# Substitutions in a minibinder against a phage XkdN-like protein

The target is a phage XkdN-like protein from Lachnospiraceae.

Target sequence: MNLAEKLMKLDRDKLKEIPTGEIEIKRLSEMIGEPFIVKCKALPGARYTEITAGIIGQDGEADFSKVYYVNTLLVTEGVVEPDLGDKTVQKHFSCASPKELAEMLFYGGDMQKVADLITVLSGYGDESEKKIKN

Starting binder sequence: SAAAYIAKRFIQLLLNLIRSGDDERYRRAAYRYLDRVEREFADDEEIQDYVREAREAVANGGKFNLRLD

Every structure and binding outcome here is a computational prediction rather than a measurement.

## Step 1: K8H

Problem: Which direction does predicted affinity move with K8H?

Solution: It stays about level. Neither side chain makes lasting target contact from this position in the binder's helix 1. The binder shifts and trades some contacts elsewhere, but the starting design remains the current lead.

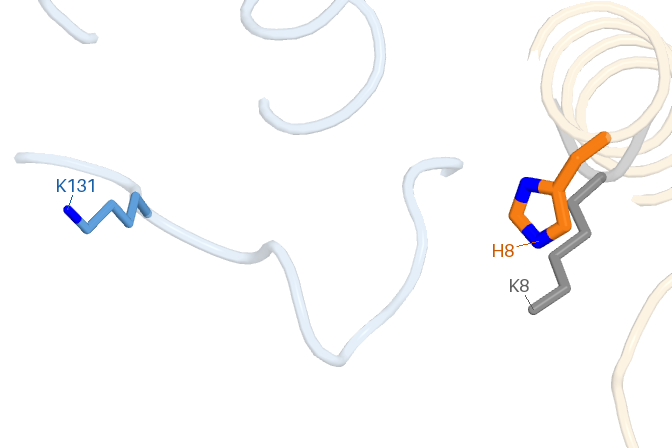
K8H near target K131, with the old side chain gray, the new one orange and the target blue. Here and below, any dashes link polar atoms that lie close in one sampled model; the discussion ignores those that don't recur across predictions.

## Step 2: S20Y

Problem: Should S20Y be considered a gain-of-binding variant?

Solution: No, predicted binding falls sharply. In helix 1, S20 nestles against target Y48, T49 and Y124, hydrogen-bonding to T49 through both backbone and side chain. The variant cannot be placed reliably, which suggests that a ring is too bulky here.

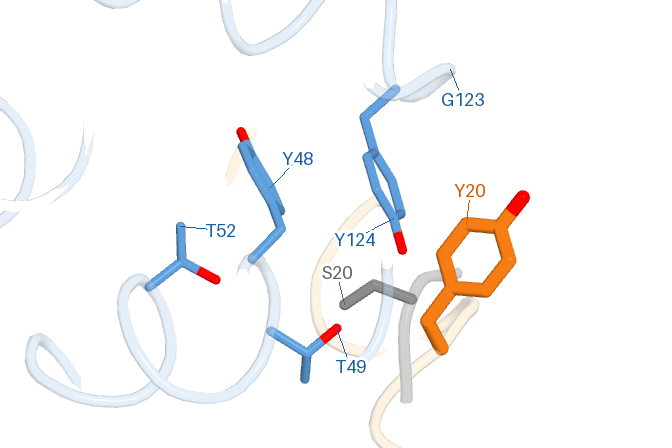
S20Y with target Y48, T49 and Y124.

## Step 3: F64Y

Problem: Does F64Y affect how the binder binds the target?

Solution: It seems to: predicted binding improves. The binder's loop residue F64 has no stable partner, whereas tyrosine lies against target G125 and D126 and hydrogen-bonds to the backbones of D126 and E127. The added hydroxyl plausibly helps anchor the loop. This variant becomes the current lead.

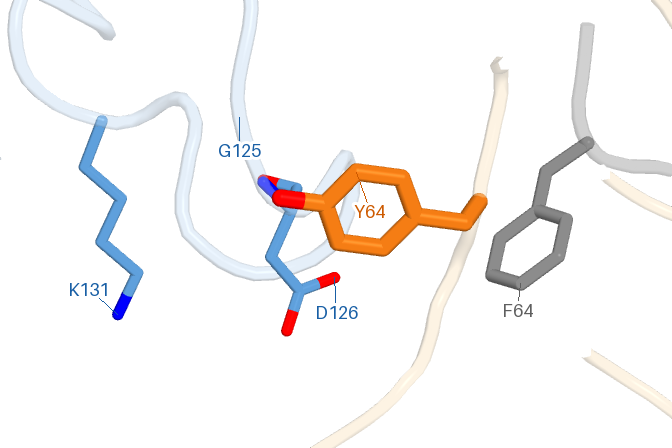
F64Y with target G125 and D126.

## Step 4: F10Y

Problem: Would F10Y tighten or loosen the grip on the target?

Solution: Tighten it, by prediction, so Y10 is carried forward. In helix 1, F10 touches target I55, A62, D63, F64 and V67, while tyrosine keeps only F64 and V67. These contacts do not explain the gain.

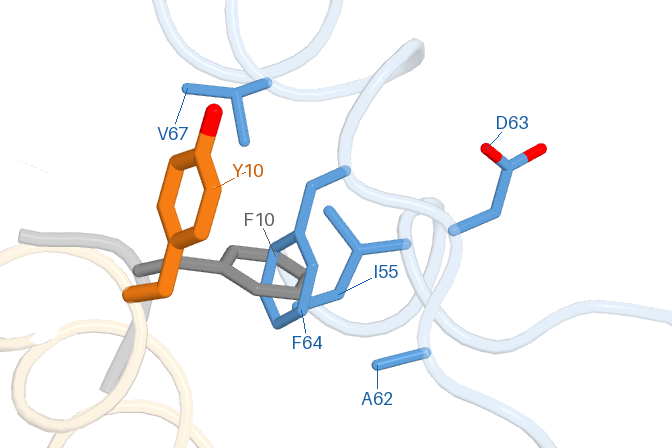
F10Y with target I55, F64 and V67.

## Step 5: R9H

Problem: Would you expect R9H to loosen the binder's hold?

Solution: Yes, the modelled hold loosens. R9, in helix 1, rests against target Q112 and forms a salt bridge with D116. Histidine hydrogen-bonds to Q112 but, being shorter and mostly neutral, loses the bridge, which probably accounts for the decline.

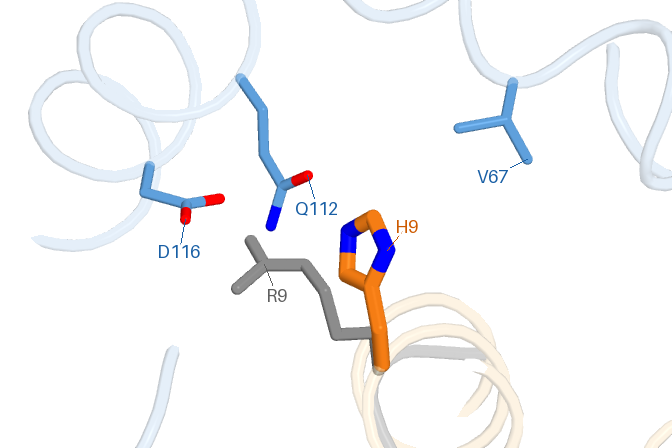
R9H with target Q112 and D116.

## Step 6: L14A

Problem: Which way does predicted affinity move with L14A?

Solution: Steeply downward. L14 reaches from helix 1 to the target's hydrophobic I55 and F64. With alanine, no dependable binding arrangement emerges, perhaps because a methyl group cannot cover that patch.

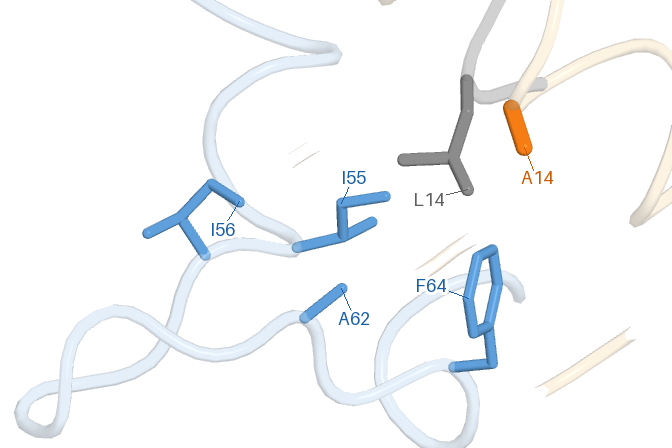
L14A with target I55 and F64.

## Step 7: K63M

Problem: Does K63M count as a gain-of-binding variant?

Solution: No, it is predicted to lose binding. The binder's loop residue K63 lies against target E127, and methionine gives up that contact. A positive side chain may suit this acidic neighbor better than a nonpolar one.

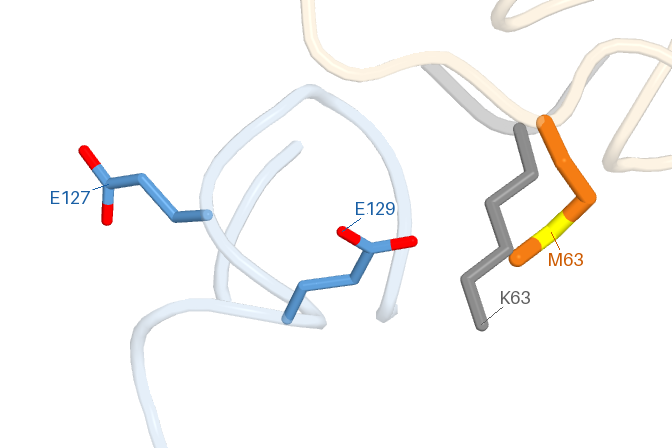
K63M with target E127 and E129.

## Step 8: R19K/Y26Q

Problem: Does R19K/Y26Q affect binding?

Solution: It seems to: computed binding weakens. In helix 1, K19 preserves arginine's contact with target Y124 and salt bridge to E127. In helix 2, Y26 covers target A53 and I56, whereas glutamine only grazes T49 and A53. Losing the ring is a plausible cause, though neither substitution is tested alone.

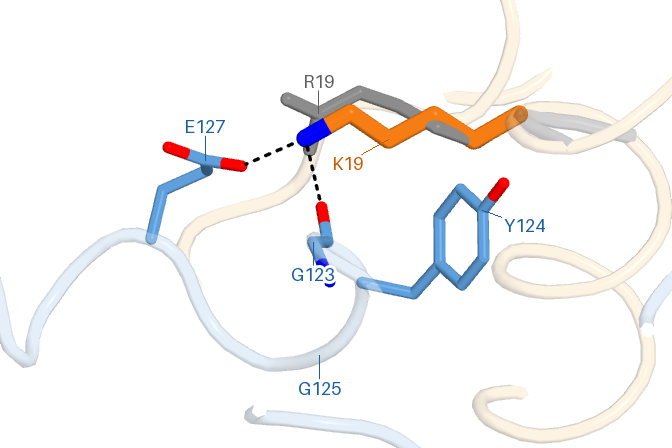
R19K with target Y124 and E127.

## Step 9: L17Y/Y64N

Problem: Would L17Y/Y64N tighten or loosen the grip?

Solution: Loosen it greatly, in the prediction. L17, in helix 1, fits against target T49, T52, A53 and I56, while the larger tyrosine meets T52 and I55. In the loop, N64 loses tyrosine's hold on target G125, D126 and E127. Either change could contribute.

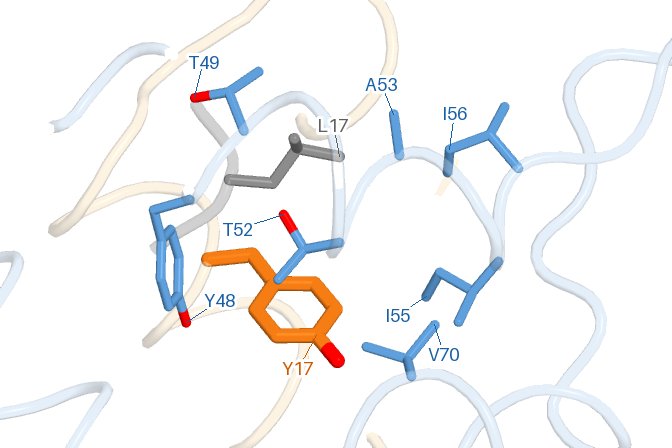
L17Y with target T49, T52, A53, I55 and I56.

## Step 10: R9I/R67M

Problem: Would you expect R9I/R67M to loosen the hold?

Solution: Yes, the predicted hold is far weaker. I9 loses both the contact with target Q112 and the D116 salt bridge. The binder's loop residue R67 only brushes target D126, S128 and E129, and methionine has no lasting partner. R9H points toward position 9 as a cause, but the effects are not separated here.

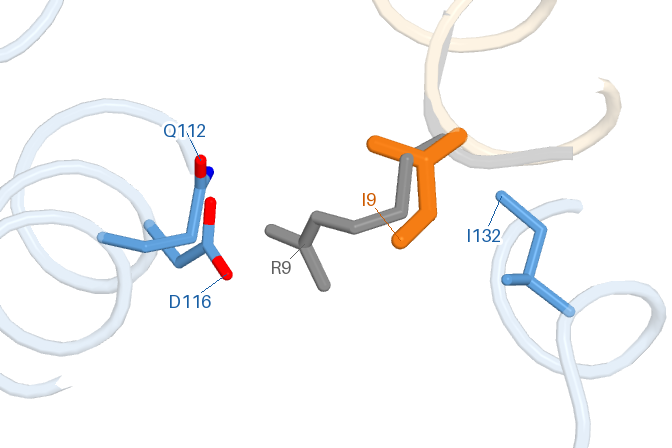
R9I with target Q112 and D116.

## Step 11: Y10R/R19H

Problem: Which direction does predicted affinity move with Y10R/R19H?

Solution: Upward, and both substitutions join the current lead. R10 keeps contact with target F64 but loses V67, while H19 stays against target Y124 but lacks the salt bridge to E127. The contacts leave the gain unexplained, and neither substitution can take the credit alone.

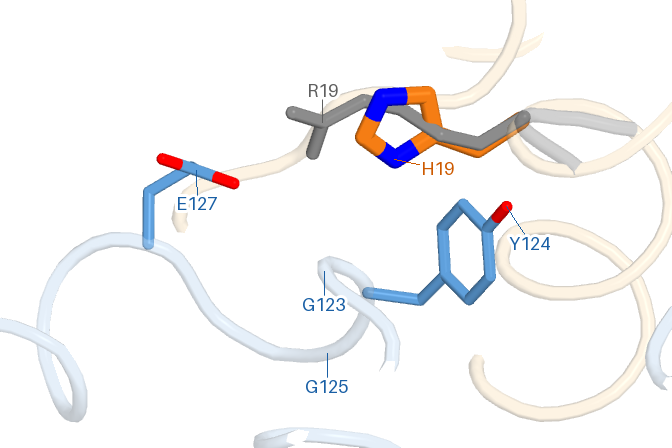
R19H with target Y124 and E127.

## Step 12: K63R/L66V

Problem: Should K63R/L66V be considered a gain-of-binding variant?

Solution: No, modelled binding declines. In the binder's loop, R63 keeps lysine's charge but only skims target E127, and V66 loses leucine's backbone hydrogen bond to target D126. The pair may seat the loop less well.

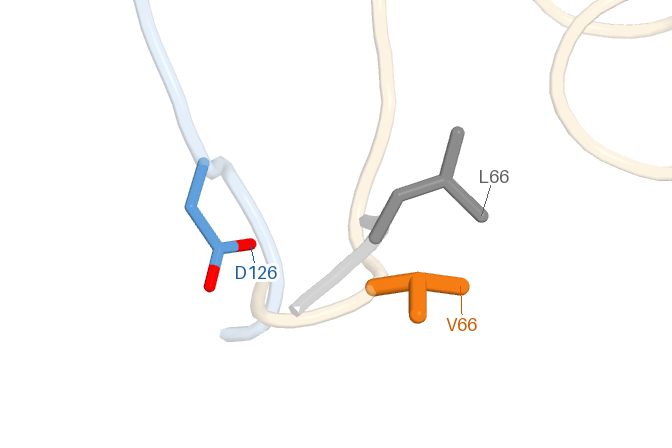
L66V with target D126.

## Step 13: Y26F/R32V

Problem: Does Y26F/R32V affect predicted binding?

Solution: It doesn't appear to, so the current lead stands. In helix 2, F26 retains contact with target A53 and I56 and adds T49, while V32 gives up the salt bridge to target E61. The hydroxyl and the bridge may be dispensable, or opposing effects may cancel.

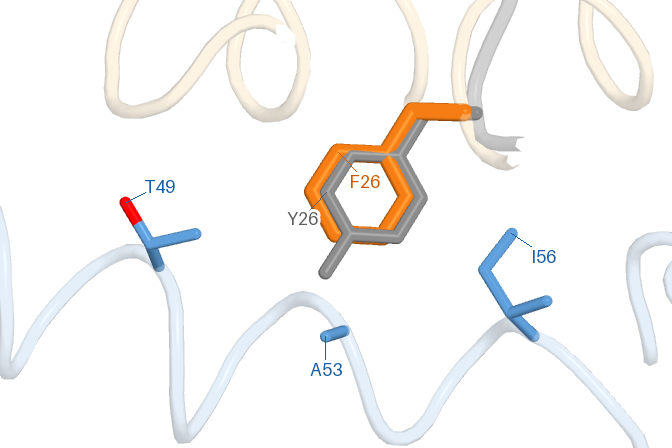
Y26F with target T49, A53 and I56.

## Step 14: L17Q

Problem: Would L17Q tighten or loosen the grip?

Solution: The computed grip loosens greatly. Glutamine hydrogen-bonds to the backbone of target T52 and still touches I56, but loses leucine's packing with T49 and A53. A polar bond apparently cannot replace that nonpolar fit.

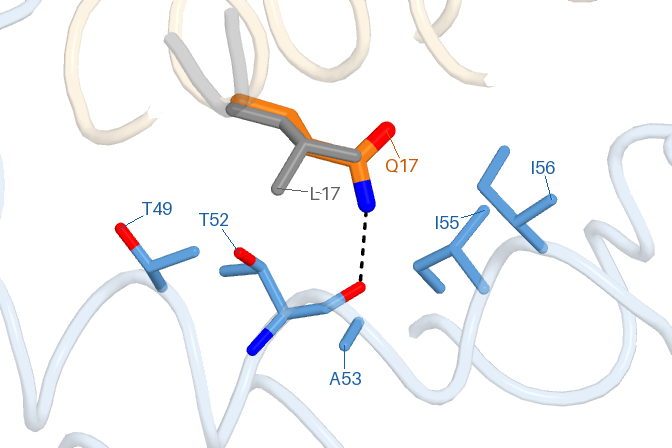
L17Q with target T49, T52, A53 and I56.

## Step 15: N16I

Problem: Would you expect N16I to loosen the hold?

Solution: Yes, it is predicted to loosen. N16, in helix 1, touches target Y48 and Y124 and hydrogen-bonds to the G125 backbone. Isoleucine packs more widely, reaching target T119, but its side chain cannot make that bond. The binder's loop also loses contacts with target E127, so the amide may help organize this region.

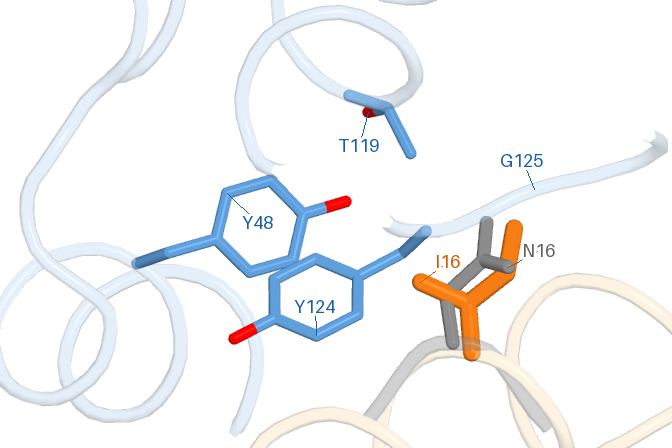
N16I with target Y48, T119, Y124 and G125.

## Step 16: R10H

Problem: Which way does predicted affinity move with R10H?

Solution: It stays roughly put, and R10 is retained. Histidine leans on target F64 as arginine does, suggesting that either side chain can serve there.

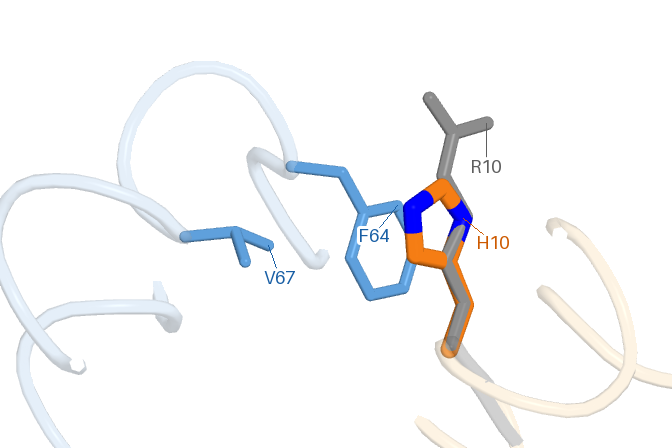
R10H with target F64 and V67.

## Step 17: L17P

Problem: Is L17P a gain-of-binding variant?

Solution: No, the predicted loss is large. Of leucine's target partners, proline keeps only A53. The binder shifts, and its S20 loses the backbone hydrogen bond to target T49. Proline probably both underfills the site and distorts helix 1.

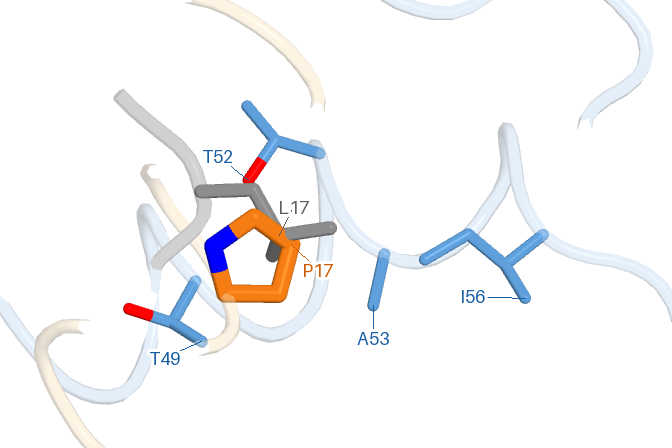
L17P with target T49, T52, A53 and I56.

## Step 18: K63Q/L66R

Problem: Does K63Q/L66R change how the binder binds?

Solution: It seems to: predicted binding weakens. Q63 loses contact with target E127, R66 loses the backbone bond to target D126, and the binder's Y64 lets go of target G125 and D126. New contacts from helix 1 to target S128 and I132 apparently do not compensate.

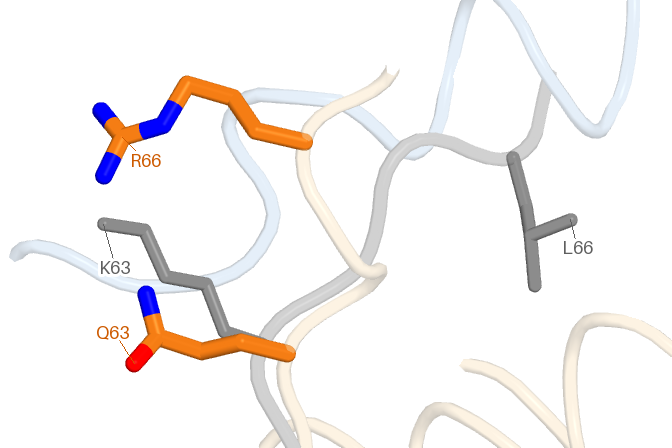
K63Q/L66R, with the old binder laid onto the new pose and no target residue near enough to draw.

## Step 19: L17Q/H19Q

Problem: Would L17Q/H19Q tighten or loosen the grip?

Solution: Loosen it greatly, by prediction. Q17 trades leucine's broad packing for contact and hydrogen bonds with target T52 alone. Q19 stays against target Y124 and adds hydrogen bonds to K130 and the G125 backbone. L17Q causes a large drop by itself, and H19Q does not rescue it.

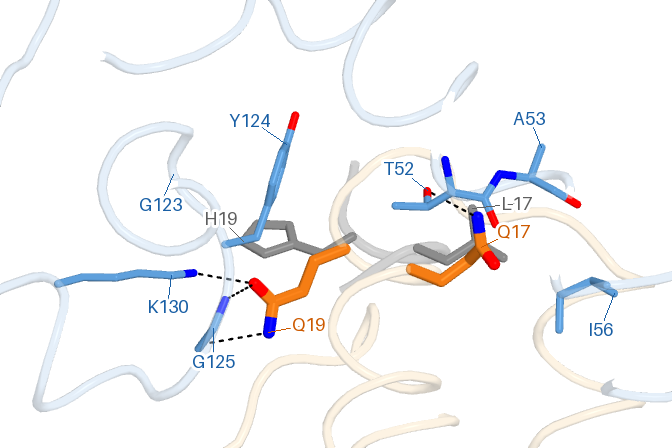
L17Q/H19Q with target T52, Y124, G125 and K130.

## The resulting design

The best design is the lead from step 11, which differs from the start by F10R/R19H/F64Y. It is predicted to bind far better than the starting design, and its interface is modelled with confidence.

Final sequence: SAAAYIAKRRIQLLLNLIHSGDDERYRRAAYRYLDRVEREFADDEEIQDYVREAREAVANGGKYNLRLD

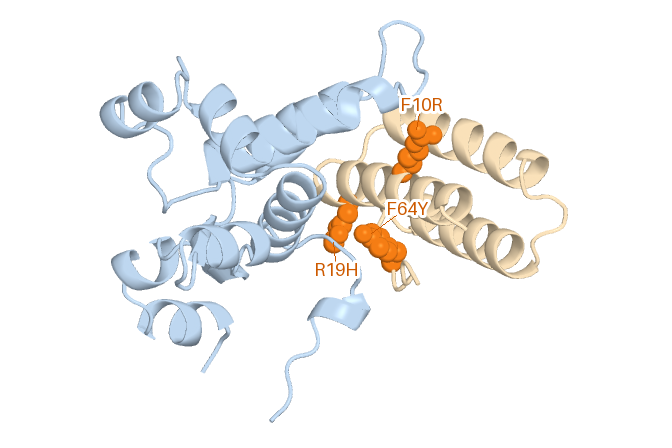
The whole final complex, with the target pale blue, the binder pale orange and the side chains that differ from the start as orange spheres.

## What this target wants from a binder

The predictions favor an interface carried by the binder's helix 1. Leucine suits position 14, against target I55 and F64, and position 17, against target T49, T52, A53 and I56. Around this nonpolar core they favor arginine at 9 to pair with target D116, asparagine at 16 to bond with the target's G125 backbone, and a small serine at 20 beside target T49.

Position 10 is more permissive, with arginine and histidine faring alike, while histidine at 19 is supported only as part of a paired substitution. In helix 2, an aromatic ring at 26 appears to suit target A53 and I56. In the loop, the predictions favor K63, Y64 and L66 along target G125 to E127.

They disfavor shrinking the binder's L14, putting a bulky ring at 20, or placing glutamine, proline or possibly tyrosine at 17. They also weigh against removing the charge at 9, the amide at 16 or the loop's contacts, even when new contacts appear elsewhere.